How do you grip a surface that offers exposed backbone, a little hydrophobic area and charges of both signs? That is the problem at this site on TonB, an energy transducer from Providencia, where a strand edge lies beside a helix. Every polar group we bury gives up water and needs a partner in return.

Here is the target: MGQPKNGMSNLADTQQINAYREKLRQEVERHKRYPRRAKSMKKQGVAQVQFRLTETGEITSARIVSSSGSELLDNAALAAVEKSQSVGKPPSGFAHIVTFKIEFK

And here is our starting nanobody: EVQLLESGGGLVQPGGSLRLSCAASGRTSSIRAMAWFRQAPGKERELVSEIYSSGRIAYADSVKGRFTISRDNSKNTLYLQMNSLKPEDTAVYYCNAYTRRGLSFKDYWGQGTLVTVSS

Co-folded model of the target and the binder:
Amino acid sequence: MGQPKNGMSNLADTQQINAYREKLRQEVERHKRYPRRAKSMKKQGVAQVQFRLTETGEITSARIVSSSGSELLDNAALAAVEKSQSVGKPPSGFAHIVTFKIEFK
Amino acid sequence: EVQLLESGGGLVQPGGSLRLSCAASGRTSSIRAMAWFRQAPGKERELVSEIYSSGRIAYADSVKGRFTISRDNSKNTLYLQMNSLKPEDTAVYYCNAYTRRGLSFKDYWGQGTLVTVSS
């Protein structure tokens, strides 16, 4: 009757998880804006932003967990995540704590 | 440094209401977001609601439509209006402030206020 968790369902879950992660990244990138002052000063870097997802896929609790080295870029990275809308309900097995690297080059 | 002091917790019957307050003091100009979290016995701390300095608000799905977060910037005070309370809302409620100064960032936590919903 009931099946314990096993590996046979993981391939379909992995494909759903990867597809959802890509949709989520596209939504965050859609809101990424290179600050004009940072660009003119040739500031570049990678900020790592951690956030949580609700059961309906809303983004909450956005935090810098690794600075880009620039306050302007860090603020832009946080803003991109904070402006992002739900891309739908996360699939079963998707982590509700997510960290994205947000690059400015 | 930011200090957070919660108040307003208590014992209420199902269907009742409570209003939580969190007074922030210290370097409050560095606050980018404030939030309410809760932790029930034997469970992990979970987000209830948050408000960013931009004004964006988010709620946990379990409290949408029942809880309202708000902020009085002149008093540096965060509120949580909790209506239609259920036994599953029983928890210690914590105030949280996320701060940024230059490249330094930090979370500050209050000591918590207990909310018990029981008949």

Every structure and outcome is computed rather than measured, with each effect resting on how a predicted interface is rated. Numbering is sequential along each chain, not an antibody scheme.

At the start, the binder's CDR2 lies along target residues 59 to 62, CDR1 meets the helix, and CDR3 reaches from target Arg63 to Asp74. Each trial makes swaps in the running best, so swapped residues are always the binder's, and whatever they touch is the target's.

We begin with Arg32Thr in CDR1 and Leu103Arg in CDR3. Arg32 rests on target Leu78 and pairs with Glu82, while Leu103 covers Gly69 through Glu71. If these swaps are made, binding is likely to be poorer. The variant has no reliable pose, so blaming the salt bridge is only a guess.

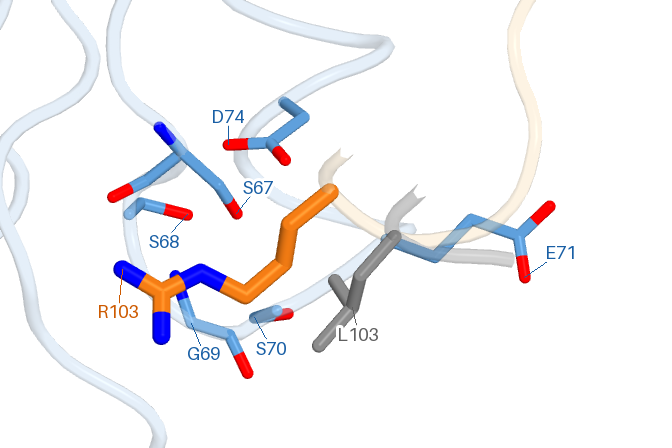
Leu103Arg is overlaid on the earlier pose near target Gly69 to Glu71, with the old side chain gray, the new orange and target residues blue. Only one of the repeated predictions is pictured each time, with dashes for its possible hydrogen bonds; the text goes by what most predictions agree on, which may be fewer bonds.

Trial two makes Arg56Lys in CDR2 and Tyr98Trp in CDR3. Both old residues hydrogen-bond to target backbone, Arg56 at Ile59 and Glu82, Tyr98 at Ile64. Bottom line: poorer predicted binding. The new contacts are uncertain, but such bonds demand precise geometry, which even similar side chains may miss.

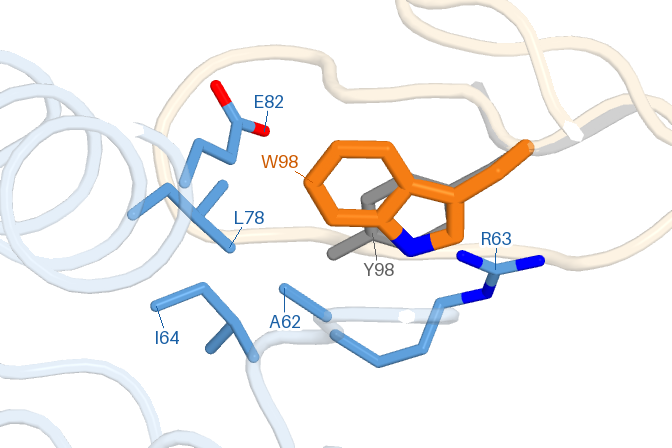
Tyr98Trp is overlaid on the earlier pose near target Arg63 and Ile64.

Next come Ala58Gly, Gly102Ser and Phe105Met. Ala58 in CDR2 grazes target Thr60; in CDR3, Gly102 grazes Glu71 and Phe105 sits against Ile64. The set is predicted to weaken binding. No dependable pose emerges; perhaps flexible methionine substitutes poorly for a flat ring.

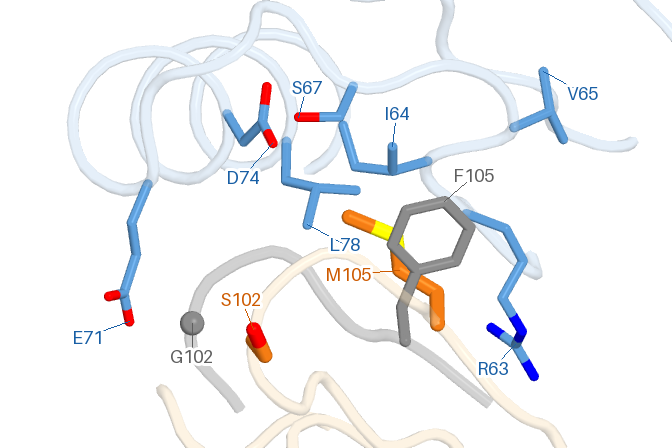
Phe105Met and Gly102Ser are overlaid on the earlier pose near target Ile64 and Glu71.

Trial four makes Arg100Ser and Gly102Phe. Arg100 forms a salt bridge with target Asp74, and Gly102 brushes Glu71. With both swaps, binding is likely to be better, and we carry them forward. Ser100 hydrogen-bonds to target Asn75, while Phe102 still only brushes Glu71. A small polar residue may fit the helix more easily, though we cannot separate the two effects.

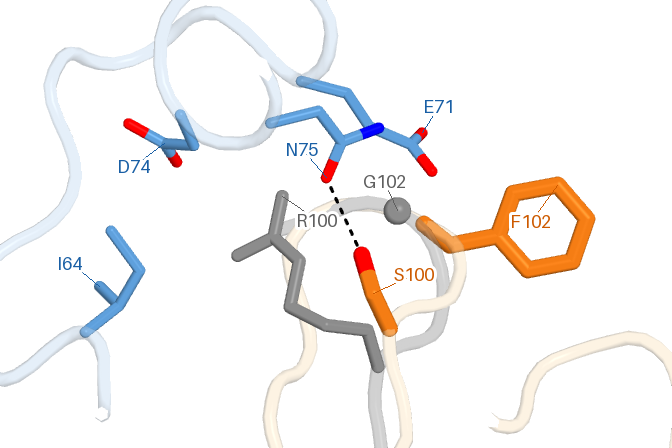
Arg100Ser and Gly102Phe appear with target Glu71, Asp74 and Asn75.

Now take Tyr98Phe and Asp107Ser in CDR3. Tyr98 lies against target Arg63 and Leu78 and bonds to the Ile64 backbone; Asp107 pairs with Arg63. Bottom line: much poorer predicted binding. We have no trustworthy pose, but removing a hydroxyl and a carboxylate plausibly costs both polar links.

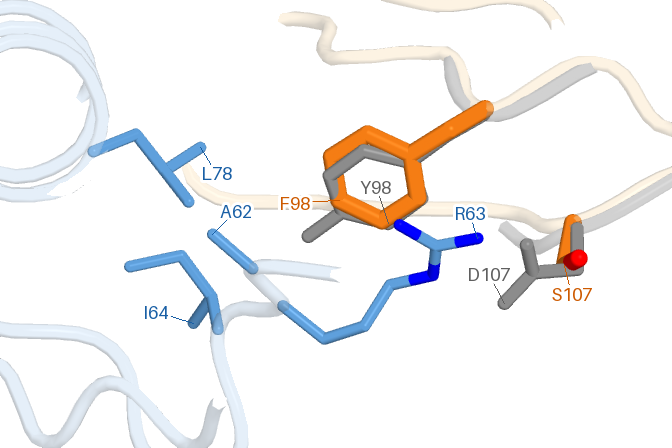
Tyr98Phe and Asp107Ser are overlaid on the earlier pose near target Arg63 and Ile64.

Trial six makes Phe102His and Phe105Leu. Phe102 skims target Glu71, whereas Phe105 nestles among Ile64, Asp74 and Leu78. The pair greatly weakens modelled binding. Placement is uncertain; leucine may fail to cover the patch as the ring does.

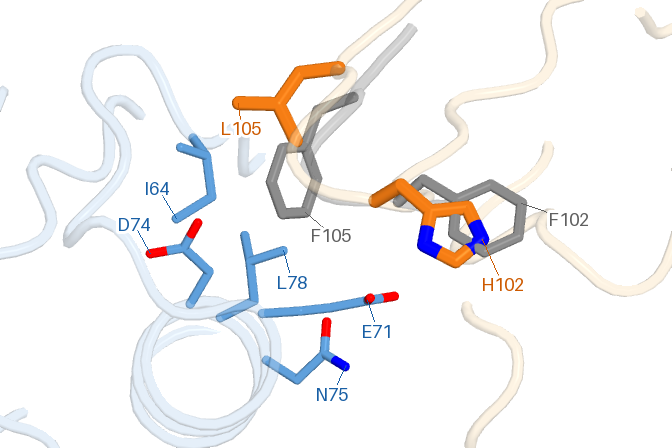
Phe105Leu and Phe102His appear with target Ile64, Glu71 and Leu78.

Consider Tyr52Trp in CDR2 with Asn96Arg in CDR3. Tyr52 bonds to the backbone of target Ser61 and Ala62, and Asn96 bonds to Arg63. If we make both, binding is likely to be comparable, so the running best stands. Trp52 leans on target Ala62 and Glu82, binder Ser54 gains a bond to Glu82, and Arg96 puts positive charge beside Arg63. Gains and losses may cancel.

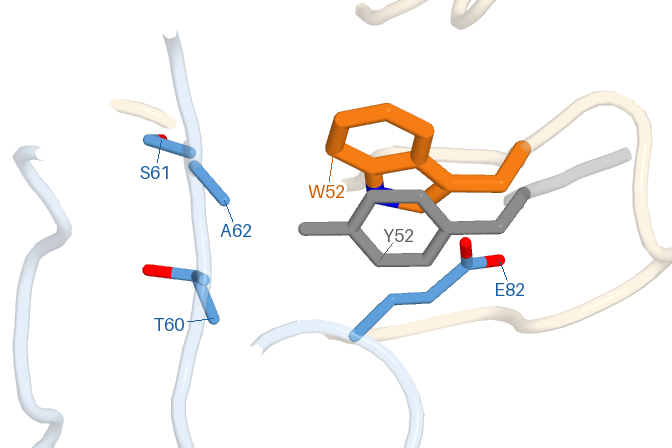
Tyr52Trp appears with target Ser61, Ala62 and Glu82.

Trial eight combines Tyr52Lys with Leu103Arg. Besides its backbone bonds, Tyr52 touches target Glu82; Leu103 covers Gly69 through Glu71. Bottom line: improved predicted binding, and both swaps stay. Lys52 bonds to the target's Ile59 backbone and lies against Glu82, while Arg103 uses its own backbone to bond to Glu71. Positive charge may suit these acidic surroundings. Since Leu103Arg is tolerated here, suspicion in trial one shifts toward Arg32Thr.

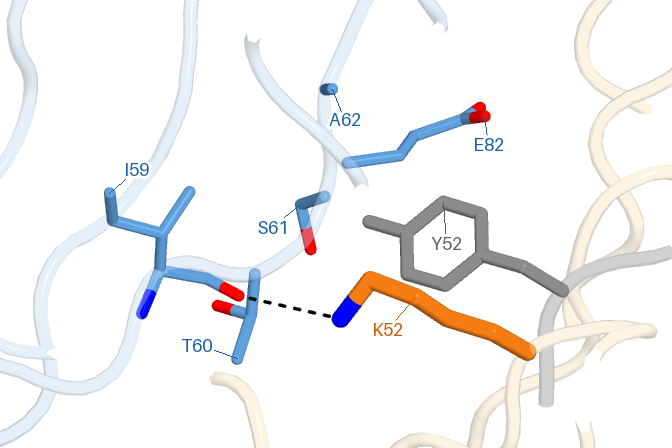
Tyr52Lys appears with target Ile59 and Glu82.

Next are Glu50Gln and Asp107Lys. Glu50 in CDR2 rests on target Thr60 and bonds to the Ser61 backbone; Asp107 pairs with Arg63. These swaps are predicted to weaken binding. The binder docks differently, with Gln50 making no lasting contact and Lys107 bonding to target Thr60, backbone to backbone. Reversing the charge facing Arg63 may drive the move.

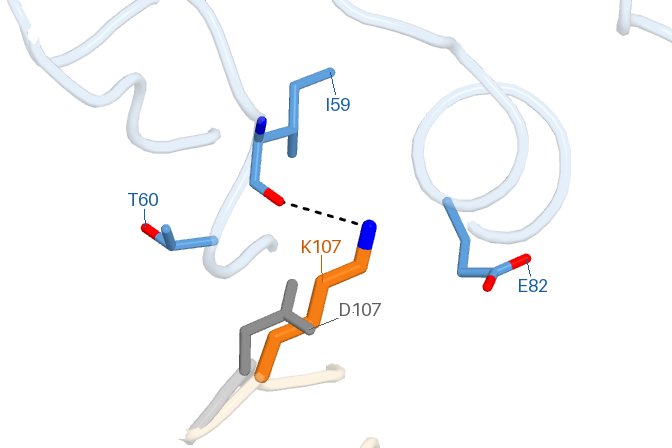
Asp107Lys appears near target Thr60, with the old binder overlaid on the new pose.

Trial ten makes Arg32Thr and Phe102Gly. Arg32 now engages target Asn75, Leu78 and Glu82, and the Phe102 backbone bonds to Glu71. With these swaps, binding is likely to be far poorer. Thr32 holds no steady contact, and Gly102 only grazes Glu71. Threonine is probably too short to span the helix, and it has no charge to offer.

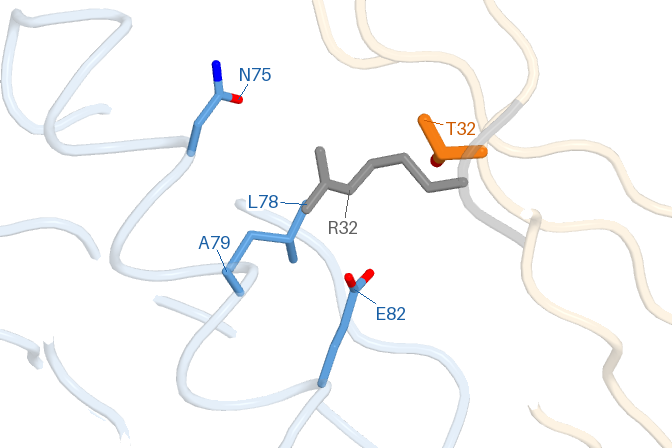
Arg32Thr appears with target Asn75, Leu78 and Glu82.

What about Arg32Glu with Arg56Trp? Arg32 pairs with target Glu82, and Arg56 bonds to the backbone from Glu82 to Ser84. Bottom line: much poorer computed binding. No clear pose results, but an acid facing Glu82 should be repelled, and tryptophan has fewer hydrogen-bond donors than arginine.

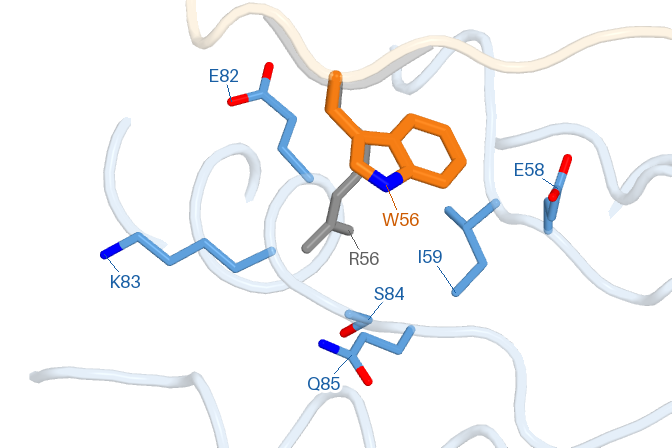
Arg56Trp is overlaid on the earlier pose near target Glu82, Lys83 and Ser84.

Trial twelve makes Ala58Leu and Phe102Gly. Ala58 just reaches target Glu58 and Thr60, and Phe102 has its backbone bond to Glu71. Together they sharply weaken predicted binding. Leu58 presses against both target residues, but binder Glu50 leaves Thr60, and Lys52, Arg56 and position 102 lose hydrogen bonds. The extra bulk may pry CDR2 out of place.

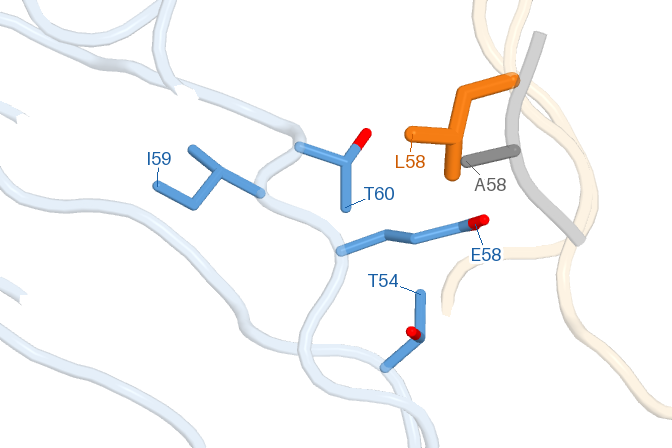
Ala58Leu appears with target Glu58 and Thr60.

Now we make a swap in each CDR: Ala33Ser, Ser53Glu and Arg101Ala. Ala33 and Ser53 have no stable contact, and Arg101 skims target Glu71. If all are made, binding is likely to be better, and this becomes the running best. Ser33 grazes target Arg63, Ala101 skims Glu71, and Glu53 sits near the like-charged Glu82. These contacts do not explain the gain.

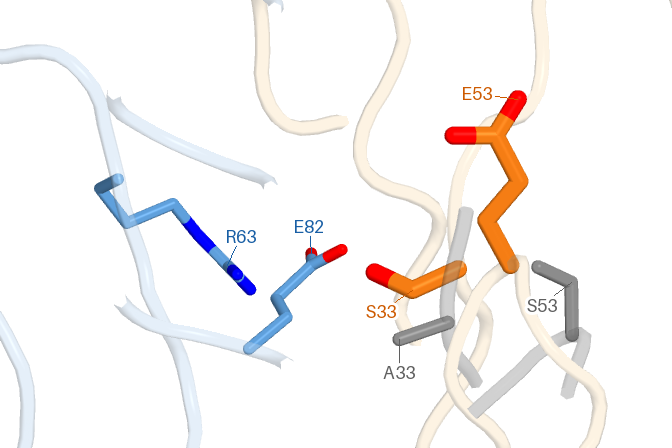
Ser53Glu and Ala33Ser appear with target Arg63 and Glu82.

Trial fourteen pairs Thr99Ala with Phe102Gly in CDR3. Thr99 has no regular partner, and Phe102 now only brushes target Glu71. Bottom line: improved predicted binding, so we keep both. Neither gains a contact, but binder Phe105 settles against target Asn75, suggesting a subtle shift of the loop. With Gly102 acceptable here, Arg32Thr and Ala58Leu look the likelier culprits in trials ten and twelve, although the background has changed.

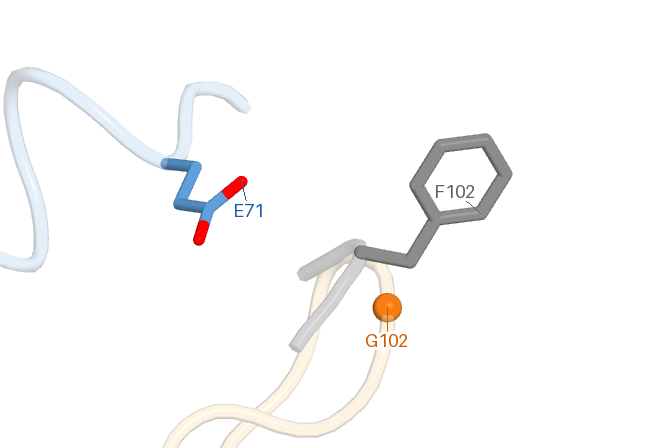
Phe102Gly appears with target Glu71.

Next come Lys52Tyr, Ser100Arg and Ala101Ser. Lys52 bonds to the target's Ile59 backbone and touches Glu82, Ser100 grazes Glu71, and Ala101 has no steady partner. The set greatly weakens modelled binding and leaves the pose unresolved. Two swaps restore starting residues, so they may undo earlier gains.

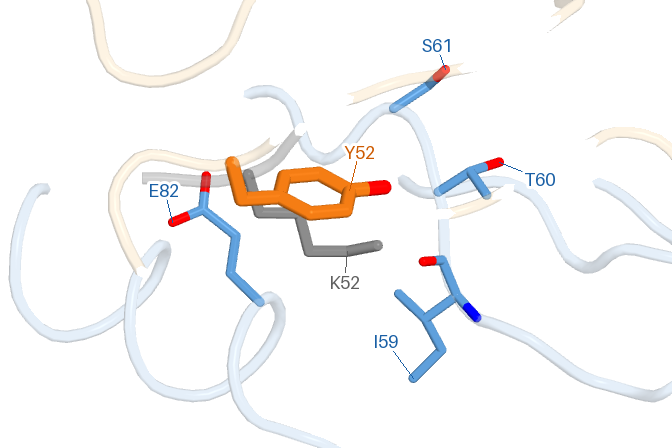
Lys52Tyr is overlaid on the earlier pose near target Ile59 and Glu82.

Trial sixteen makes Arg32Lys and Arg56Lys. Arg32 contacts target Asn75, Leu78 and Glu82, while Arg56 now just skirts Glu82 through Gln85. With both lysines, binding is likely to be poorer. Lys56 bonds to the target's Ser84 backbone, but Lys32 keeps only Leu78. Charge alone seems insufficient: arginine's broad guanidinium can serve two polar partners at once.

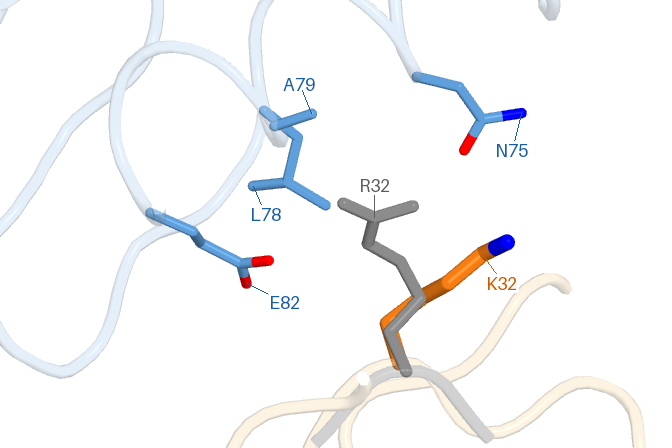
Arg32Lys appears with target Asn75, Leu78 and Glu82.

Take Tyr59Thr with Tyr98Ala. Tyr59 in CDR2 lightly touches target Thr54; Tyr98 contacts Arg63, Leu78 and the Ile64 backbone. Bottom line: far poorer predicted binding. There is no reliable pose, but alanine would presumably leave a gap between strand and helix.

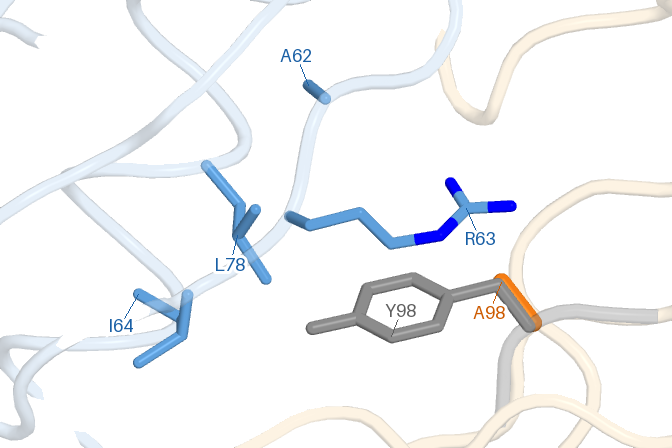
Tyr98Ala is overlaid on the earlier pose near target Arg63, Ile64 and Leu78.

Trial eighteen makes Arg32Ser and Glu50Val. Arg32 spans the target helix, and Glu50 meets the target at Thr60 and Ser61. These swaps are expected to weaken binding severely. The binder cannot be placed with confidence, perhaps because two separate polar anchors go at once.

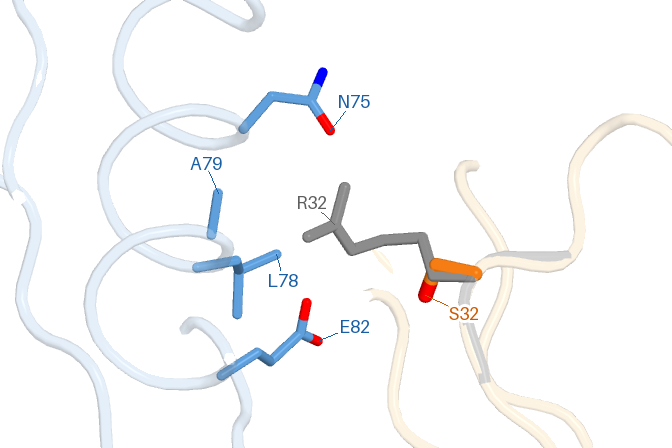
Arg32Ser is overlaid on the earlier pose near target Asn75, Leu78 and Glu82.

Now consider Glu50Asn, Arg56Trp and Tyr98Ser. Glu50 and Tyr98 bond to target backbone at Ser61 and Ile64 respectively, and Arg56 skirts Glu82 through Gln85. If we make all three, binding is likely to be much poorer. The pose changes: Asn50 grazes target Ile59 and Thr60, Trp56 leans on Lys83, and Ser98 bonds to Ser61. The shortened side chains probably cannot reach their former partners.

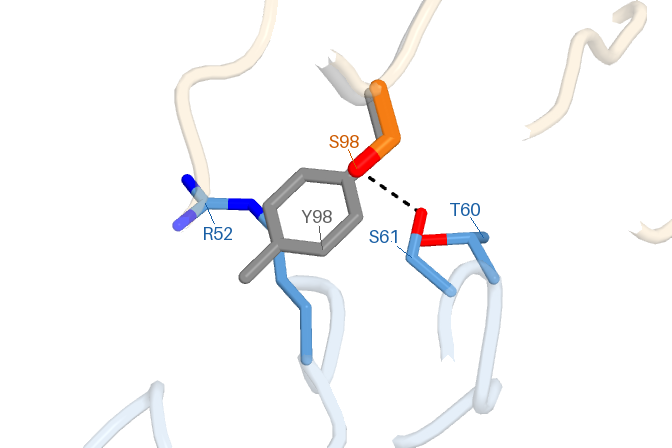
Tyr98Ser appears near target Arg52, Thr60 and Ser61, with the old binder overlaid on the new pose.

The overall best, then, comes from trial fourteen: EVQLLESGGGLVQPGGSLRLSCAASGRTSSIRSMAWFRQAPGKERELVSEIKESGRIAYADSVKGRFTISRDNSKNTLYLQMNSLKPEDTAVYYCNAYASAGRSFKDYWGQGTLVTVSS

It carries Ala33Ser, Tyr52Lys, Ser53Glu, Thr99Ala, Arg100Ser, Arg101Ala and Leu103Arg, with position 102 back at glycine. Its interface is confidently modelled, and its predicted binding is far better than where we began.

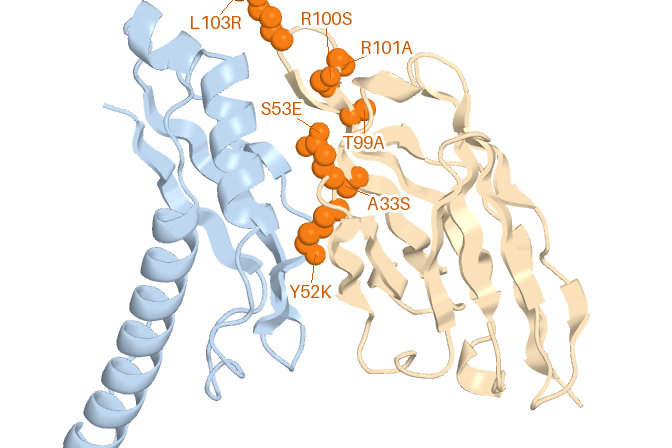
The final complex shows the target in pale blue, the binder in pale orange and side chains that differ from the start as orange spheres.

So what does this target want? The predictions favor a binder that holds strand edge and helix together. Along the strand and its adjoining loop, Glu50, Lys52 and Tyr98 bond to target backbone, while the binder's neutral Asn96 and acidic Asp107 meet target Arg63. On the helix, position 32 does best as an arginine reaching target Asn75 and Glu82, and the binder's aromatic Tyr98 and Phe105 cover the patch around target Ile64 and Leu78.

Around that core, the predictions favor small residues at binder positions 99 to 101, alanine at 58 and arginine at 56. They disfavor shortening the anchors, replacing the two rings, adding bulk at 58 or reversing the charge at 32 or 107. Because every trial combines swaps, each preference remains an inference, but the predicted gains come from reworking the surroundings while leaving the binder's Arg32, Glu50, Tyr98, Phe105 and Asp107 in place.